The target is the psi subunit of bacterial DNA polymerase III. Its site spans a strand and a nearby helix, with hydrophobic side chains bordered by charged ones.

Target sequence: MKQSRNNYLEALGIPDFLYSKIYSDKETSTSSNIILVEFKSEISFCEPGECQDLLIKMLASIELNLGNVDLISIEKSMVDEFIKSNSSKVILVMDSSFGSNEPIYFSTHHPKDILKNSKLKRESWEVLKKIKQCLK

The starting design is a 63-residue, two-helix minibinder: SPEEALIALVLNYVKTNIRFNKTRLQMQAQGVSEELVERFSEHQREVLEAMERFIADFRAANQ

In silico complex, binder last:
């Protein structure tokens, strides 16, 4: 059972030490109550860079840091099923064109767009304040 | 039903995707070399793309 699972992952090219990190049931970190979603593009907040730096500042404004949140980059076509599969976490979709459906999920601007137009910070702050209230 | 199966496949994909990102952040926080982080990111991309292709095939087969 574990042997056949490892062989599958090796066929996909995943080193054994990463397998234990990905599939371990032993969580030692604090559980996250919020998932930040971006749609896949060439610019990602999941990687170090200007977008992640701004994201860190935005999270700090509601007393969060990267250790308190989960980050995901997905194709837009999967977001509906993802939202339906969620039972307990706050979801924030960070894309300017994706509408909100509170309290099922929240939506605001992606950091890449806020970097281009700082007037969007105000709109994002209003959403972050609502999320802070939900997380209490 | 096919709808419930699709939701389960996406849930598994999302959990795996999130765990990849957490592991990458932890590797960086612990000072793992940029070379090894980049190799991890390459493997992450390969695995997630394979899962995405299967989900897309499943969706197309069960419209």
């Amino acid at each position: 059972m574990k042997q056949s699972r490892n062989n599958y992952l090796e066929a996909l090219g995943i080193p054994d030490f990463l397998y234990s990190k990905i599939y371990s049931d032993k969580e030692t970190s604090t559980s996250s109550n919020i998932i930040l979603v971006e749609f896949k593009s060439e610019i990602s907040f999941c990687e170090p860079g200007e977008c992640q730096d701004l994201l860190i500042k935005m999270l700090a404004s509601i007393e969060l840091n990267l250790g308190n949140v989960d980050l995901i980059s997905i194709e837009k076509s999967m977001v509906d099923e993802f939202i339906k599969s969620n039972s307990s976490k706050v979801i924030l979709v960070m894309d300017s064109s994706f509408g909100s459906n509170e309290p099922i999920y929240f939506s605001t601007h992606h950091p890449k767009d806020i970097l281009k137009n700082s007037k969007l910070k105000r709109e994002s702050w209003e959403v972050l304040k609502k999320i802070k209230q939900c997380l209490k | 039903s096919p709808e419930e199966a699709l939701i389960a496949l996406v849930l598994n994909y999302v959990k795996t995707n999130i765990r990849f990102n957490k592991t990458r952040l932890q590797m960086q926080a612990q000072g793992v070399s940029e070379e090894l982080v980049e190799r991890f990111s390459e493997h992450q991309r390969e695995v997630l793309e394979a899962m995405e292709r299967f989900i897309a095939d499943f969706r197309a087969a069960n419209q």

Its first helix lies along target I72, M78 and F82, and its second reaches target K40 and E81. All structures and binding effects here are computed, not measured, and could be mistaken. Each variant is made from and compared with the current lead, initially the starting design.

## L36E

Is the L36E variant predicted to be the better binder?

Prediction: Yes, better, and it becomes the current lead. Neither side chain at this second-helix position holds a steady target contact, so any benefit is probably indirect. Elsewhere, binder R24 gains a salt bridge to target E47 and binder I7 reaches target E81, while binder N21 leaves target C46.

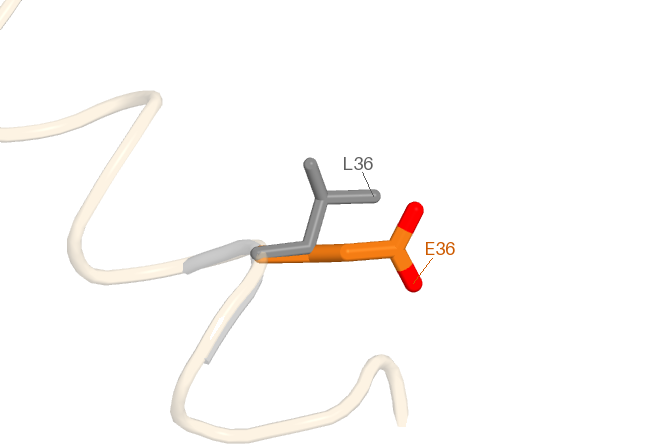
L36E has no target residue near enough to draw; close-ups show old side chains in gray, new ones in orange and target residues in blue. Only one of the repeated predictions is pictured each time, with dashes for its possible hydrogen bonds; a bond that most other predictions lack is treated as absent in the text.

## L9W

Is the predicted effect of L9W on affinity enhancing, neutral or detrimental?

Prediction: Neutral. Neither leucine nor the bulkier tryptophan settles against the target from this first-helix position. L9 stays.

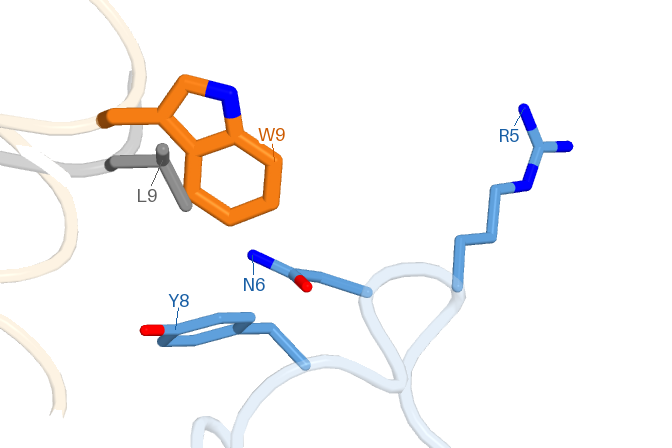
L9W with target R5, N6 and Y8.

## K15E

Is the K15E variant expected to lose affinity?

Prediction: Yes, affinity is lost. The first-helix lysine has no steady partner, and glutamate only grazes target R5 and Y23. Some contacts form elsewhere, but binder I7 loses its packing against target E81 and K84, which may explain the decline. K15 stays.

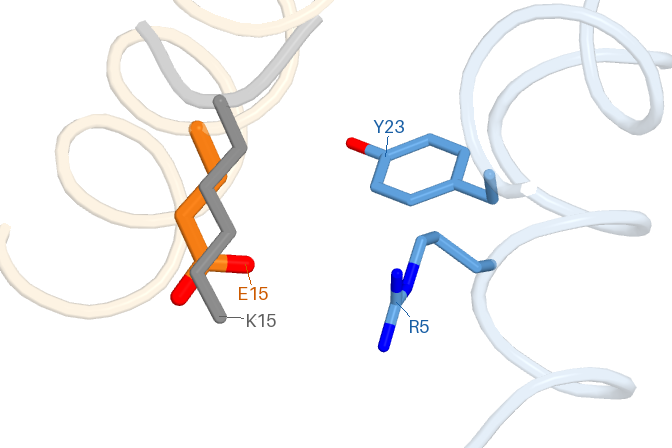
K15E with target R5 and Y23.

## F54L

Is F54L predicted to improve binding?

Prediction: No, binding is comparable. This second-helix phenylalanine only brushes target Y8, so little seems to be lost when leucine falls out of contact. The change is not kept.

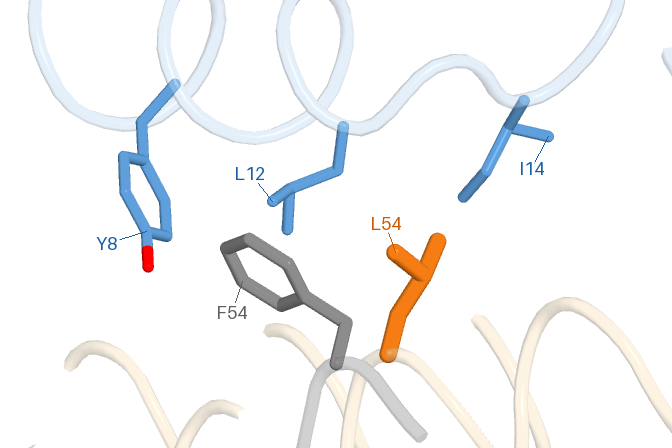
F54L with target Y8, L12 and I14.

## N17Q

How should the predicted effect of N17Q on affinity be classified?

Prediction: Enhancing, and the change is kept. Like asparagine, glutamine packs from the first helix against target I72 and hydrogen-bonds to the backbone of target S73. One carbon longer, it also packs against S73, suggesting a better fit to the strand. Binder V10 gains contact with target M78, although a few other contacts lapse.

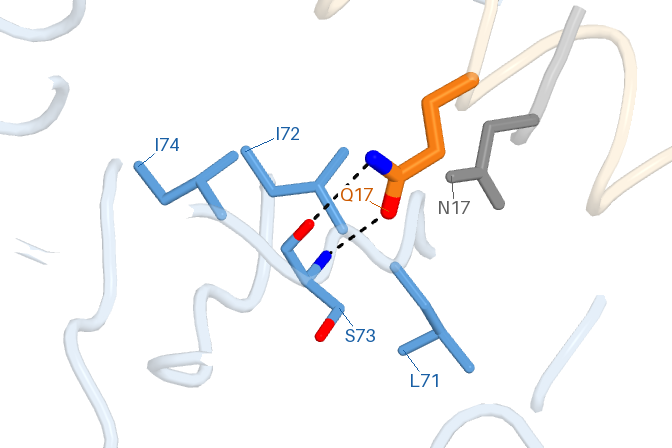
N17Q with target L71, I72, S73 and I74.

## K15H, I18Y, K22L, H43W

Is a variant with K15H, I18Y, K22L and H43W expected to lose affinity?

Prediction: Yes, by a large margin, and no reliable pose emerges. In the current lead, I18 rests on target D70 and I72, K22 forms a salt bridge with target D70, and H43 meets target L12 and I14. Bulky rings might crowd these spots, and leucine cannot form the bridge, but no single change can be blamed. All four are dropped.

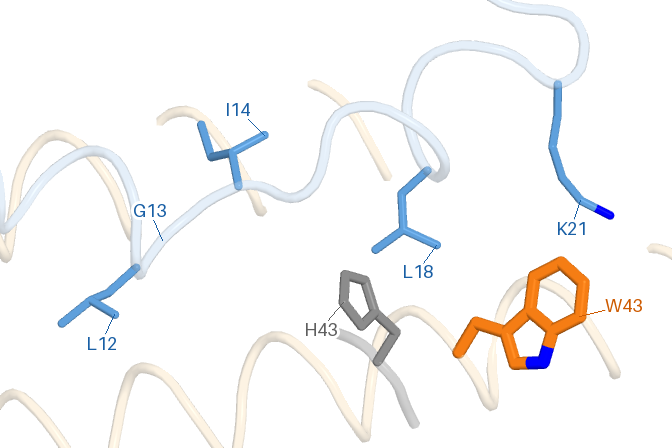
H43W with target L12, I14, L18 and K21.

## V10E

Is the V10E variant predicted to bind better?

Prediction: No, far worse, with no trustworthy pose. The valine nestles among target M78, E81 and F82. Glutamate would put a negative charge against two hydrophobic side chains and beside another acid, a likely cause of the loss. V10 stays.

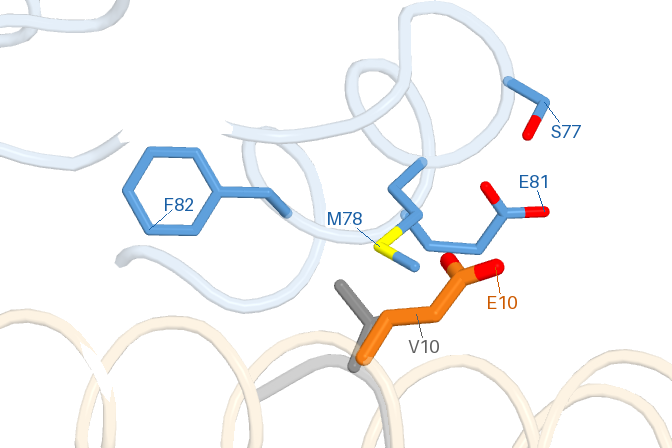
V10E, overlaid on the earlier pose, with target S77, M78, E81 and F82.

## V14A

Is V14A predicted to be enhancing, neutral or detrimental?

Prediction: Neutral. In the first helix, valine touches target I72 and F82, while alanine retains only F82. Binder R24 and Q28 gain contacts with target E47 and P48, possibly compensating. The current lead is unchanged.

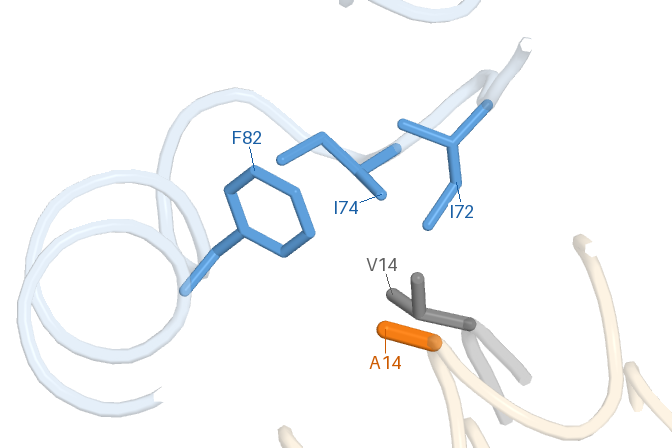
V14A with target I72, I74 and F82.

## L25S

Is L25S expected to cost affinity?

Prediction: No, affinity is preserved. Serine gives up the first-helix leucine's packing against target L66, and binder R24 loses a hydrogen bond to the backbone of target C46. These contacts appear dispensable, though L25 stays.

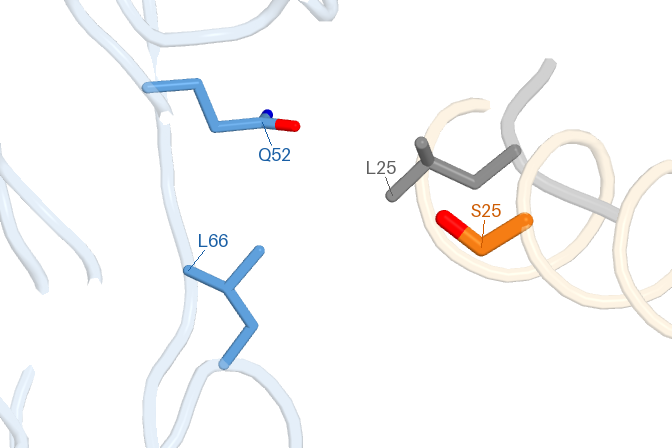
L25S with target Q52 and L66.

## I7L, K15L, E52L, I55V

Are I7L, K15L, E52L and I55V together predicted to give the better binder?

Prediction: No, a far worse one, in a shifted pose. Binder L7 misses target S85, which isoleucine reached, and L15 only skims target R5. On the second helix, L52 still meets target M78 but forfeits the salt bridge to target K40, while V55 loses a faint touch on M78. Any of these could contribute, and none is kept.

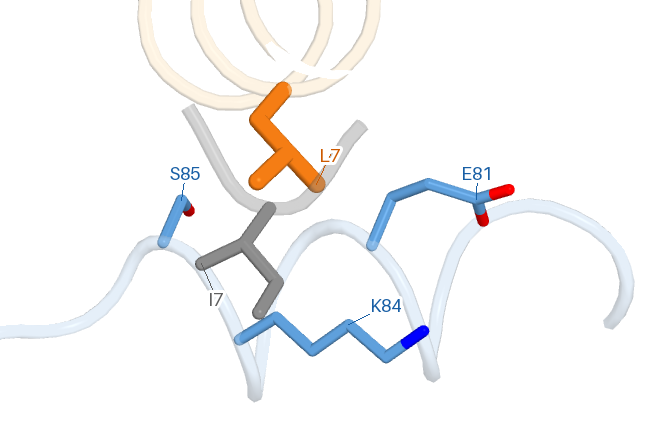
I7L with target E81, K84 and S85.

## I18K

Which way is I18K predicted to move affinity, if at all?

Prediction: The effect is detrimental. Lysine still packs against target D70 and I72 and even adds a salt bridge to D70, while binder H43 loses target L12. The bridge may not repay the cost of placing a charge against hydrophobic I72. I18 stays.

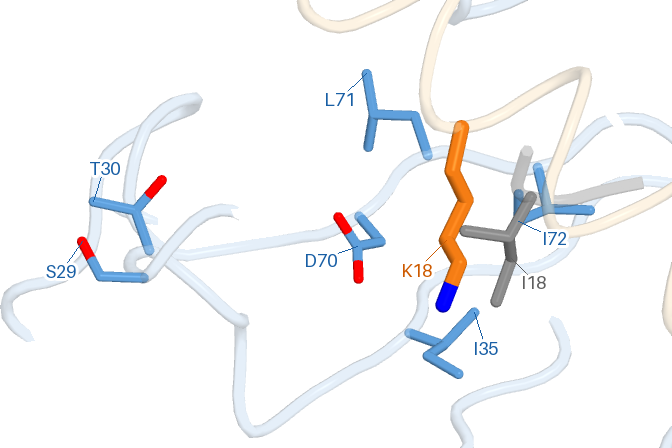
I18K with target I35, D70, L71 and I72.

## Y13F, I18V, L25F, I55S

Does the variant with Y13F, I18V, L25F and I55S lose predicted affinity?

Prediction: Yes, a great deal, and the pose moves. Binder F13 and S55 both lose target M78, and V18 no longer reaches target I72. Binder F25 adds contact with target L71, but thinner coverage of the hydrophobic patch plausibly outweighs it. The set is discarded.

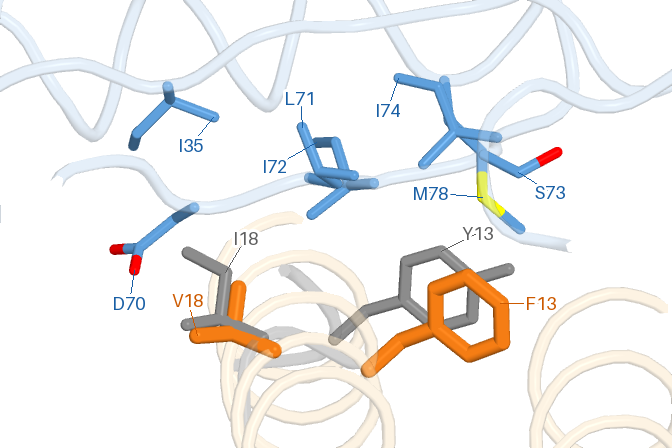
I18V and Y13F with target I35, D70, I72, I74 and M78.

## L11G, V14A, V37I, F40Y

Is a variant combining L11G, V14A, V37I and F40Y predicted to bind better?

Prediction: Yes, better, and all four enter the current lead. Binder G11 retains only a trace of leucine's contact with target S85, A14 keeps target F82 but not I72, Y40 leaves target I22, and position 37 stays out of contact. As the pose shifts, binder Y13 hydrogen-bonds to target K40 and binder I18 regains target I35. Smaller side chains may let the first helix reseat, but V14A alone was neutral and no one change can be credited.

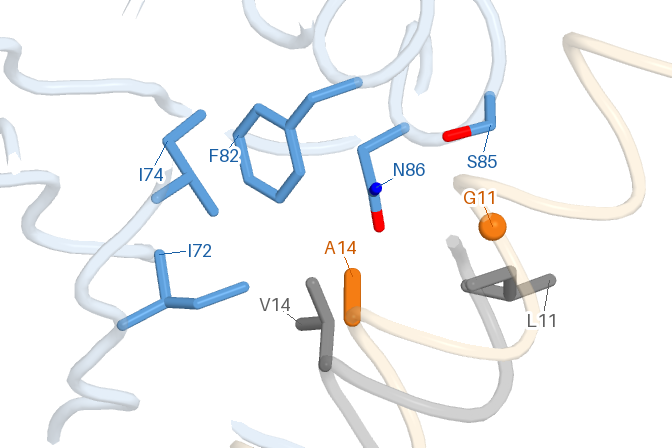
V14A and L11G with target I72, F82, S85 and N86.

## A14K, K22E, E36Y, H43G

How do A14K, K22E, E36Y and H43G together affect predicted affinity?

Prediction: They are strongly detrimental, leaving no dependable pose. Binder K14 would bring a long, charged side chain to where alanine meets target F82, and E22 would face target D70 with like charge. Positions 36 and 43 had no steady contacts, so the first two changes are the likelier, though unproven, causes. None is kept.

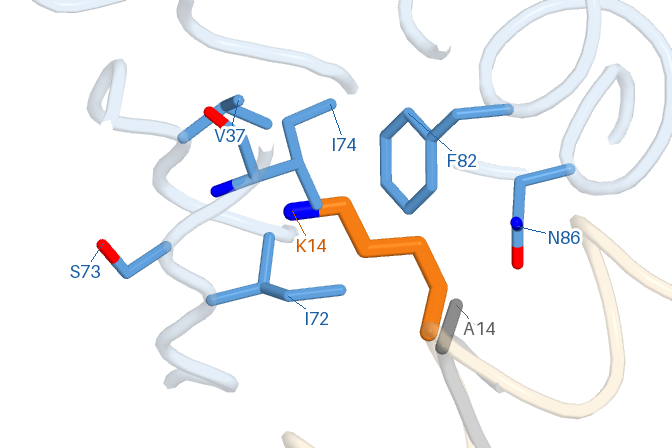
A14K, overlaid on the earlier pose, with target I72, I74 and F82.

## Q17D

Is the Q17D variant expected to lose affinity?

Prediction: Yes, affinity is lost. Aspartate keeps the hydrogen bond to the backbone of target S73 but, like the original asparagine, does not pack against that residue. The pose shifts and binder I18 leaves target I72. Shorter reach and added charge may both matter. Q17 stays.

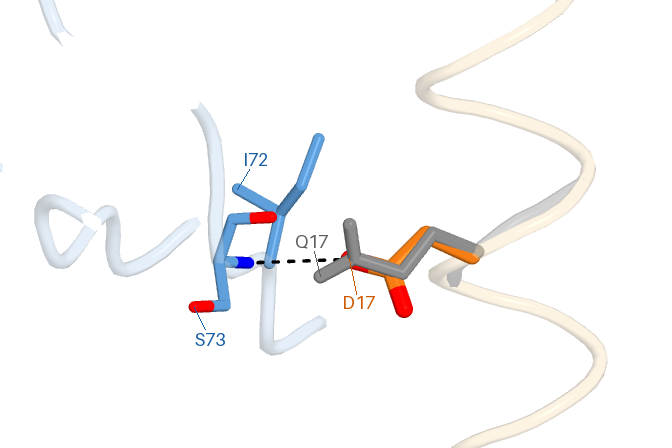
Q17D with target I72 and S73.

## K22M, Q26N, M27L, Q30E

Are K22M, Q26N, M27L and Q30E together predicted to improve binding?

Prediction: No, binding is comparable, in an altered pose. Along the first helix, M22 gives up the salt bridge to target D70 and N26 loses only glancing contacts. Meanwhile, binder L27 meets target L18 and binder E30 pairs with target K21. Gains and losses may cancel, and the current lead stands.

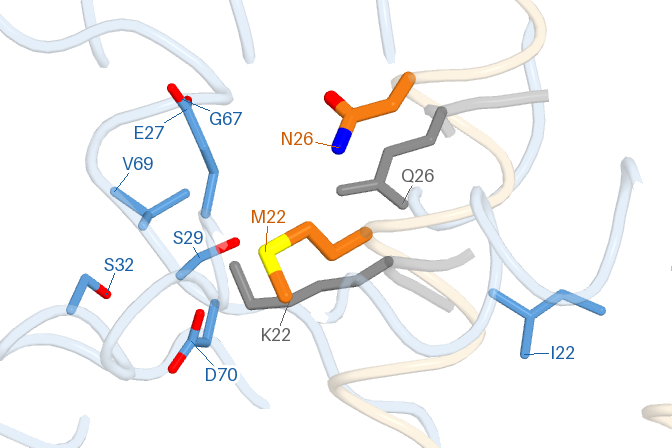
K22M and Q26N with target I22, E27, S29 and D70.

## A14D, I18T, E52I, R59S

Is the combination of A14D, I18T, E52I and R59S predicted to be enhancing, neutral or detrimental?

Prediction: Strongly detrimental, with no convincing pose. Binder D14 and T18 would put polar groups where nonpolar side chains met target F82, I35 and I72. Binder I52 and S59 cannot form the salt bridges to target K40 and E81. Their separate effects are unknown, and all are dropped.

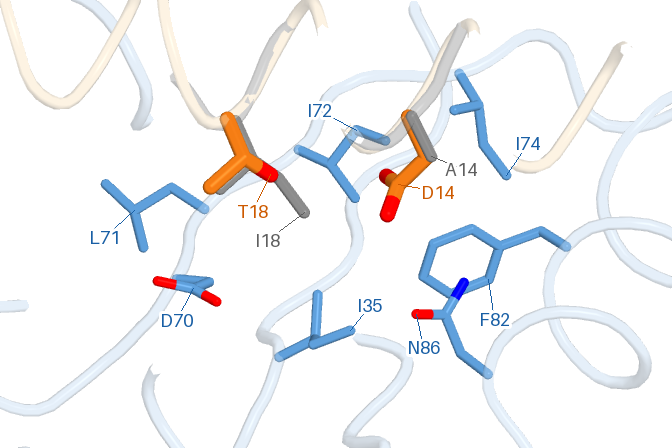
I18T and A14D, overlaid on the earlier pose, with target I35, D70, I72 and F82.

## E46P

Does E46P reduce predicted affinity?

Prediction: No, affinity is preserved. Proline often disrupts helices, but neither residue at this second-helix position steadily contacts the target. The pose shifts and binder Y13 loses its hydrogen bond to target K40, at no clear cost. E46 stays.

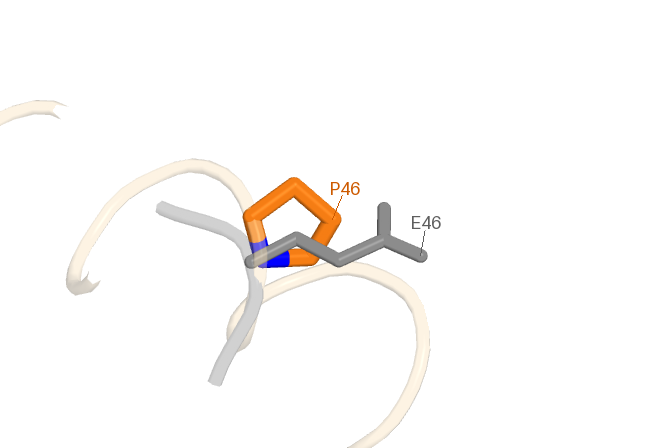
E46P, with no target residue near enough to draw.

## What the target favors

The best design overall carries L11G, V14A, N17Q, L36E, V37I and F40Y. It is predicted to bind far better than the start, with a confidently modelled interface.

Final sequence: SPEEALIALVGNYAKTQIRFNKTRLQMQAQGVSEEEIERYSEHQREVLEAMERFIADFRAANQ

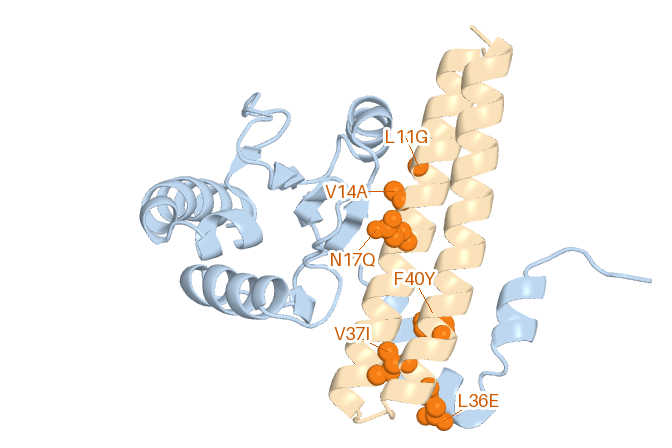
The final complex, with the target in pale blue, the binder in pale orange and side chains that differ from the start as orange spheres.

The predictions favor a first helix with nonpolar side chains against the target's hydrophobic patch: valine at 10 for target M78 and F82, alanine or valine at 14 for F82, and isoleucine at 18 for target I35 and I72. At 17, glutamine does better than asparagine or aspartate, both packing against target S73 and bonding to its backbone.

Around this core, binder I7 meets the target helix, and binder Y13 and I55 cover target M78. Binder K22, E52 and R59 pair with target D70, K40 and E81, respectively. These contacts are never tested singly, and the D70 bridge appears replaceable. Binder positions 9, 25, 46 and 54 tolerate the changes tried.

The predictions argue against glutamate at 10 or 15, aspartate at 17 and lysine at 18, and, less certainly, against charge at 14 or thinner packing over target I72 and M78.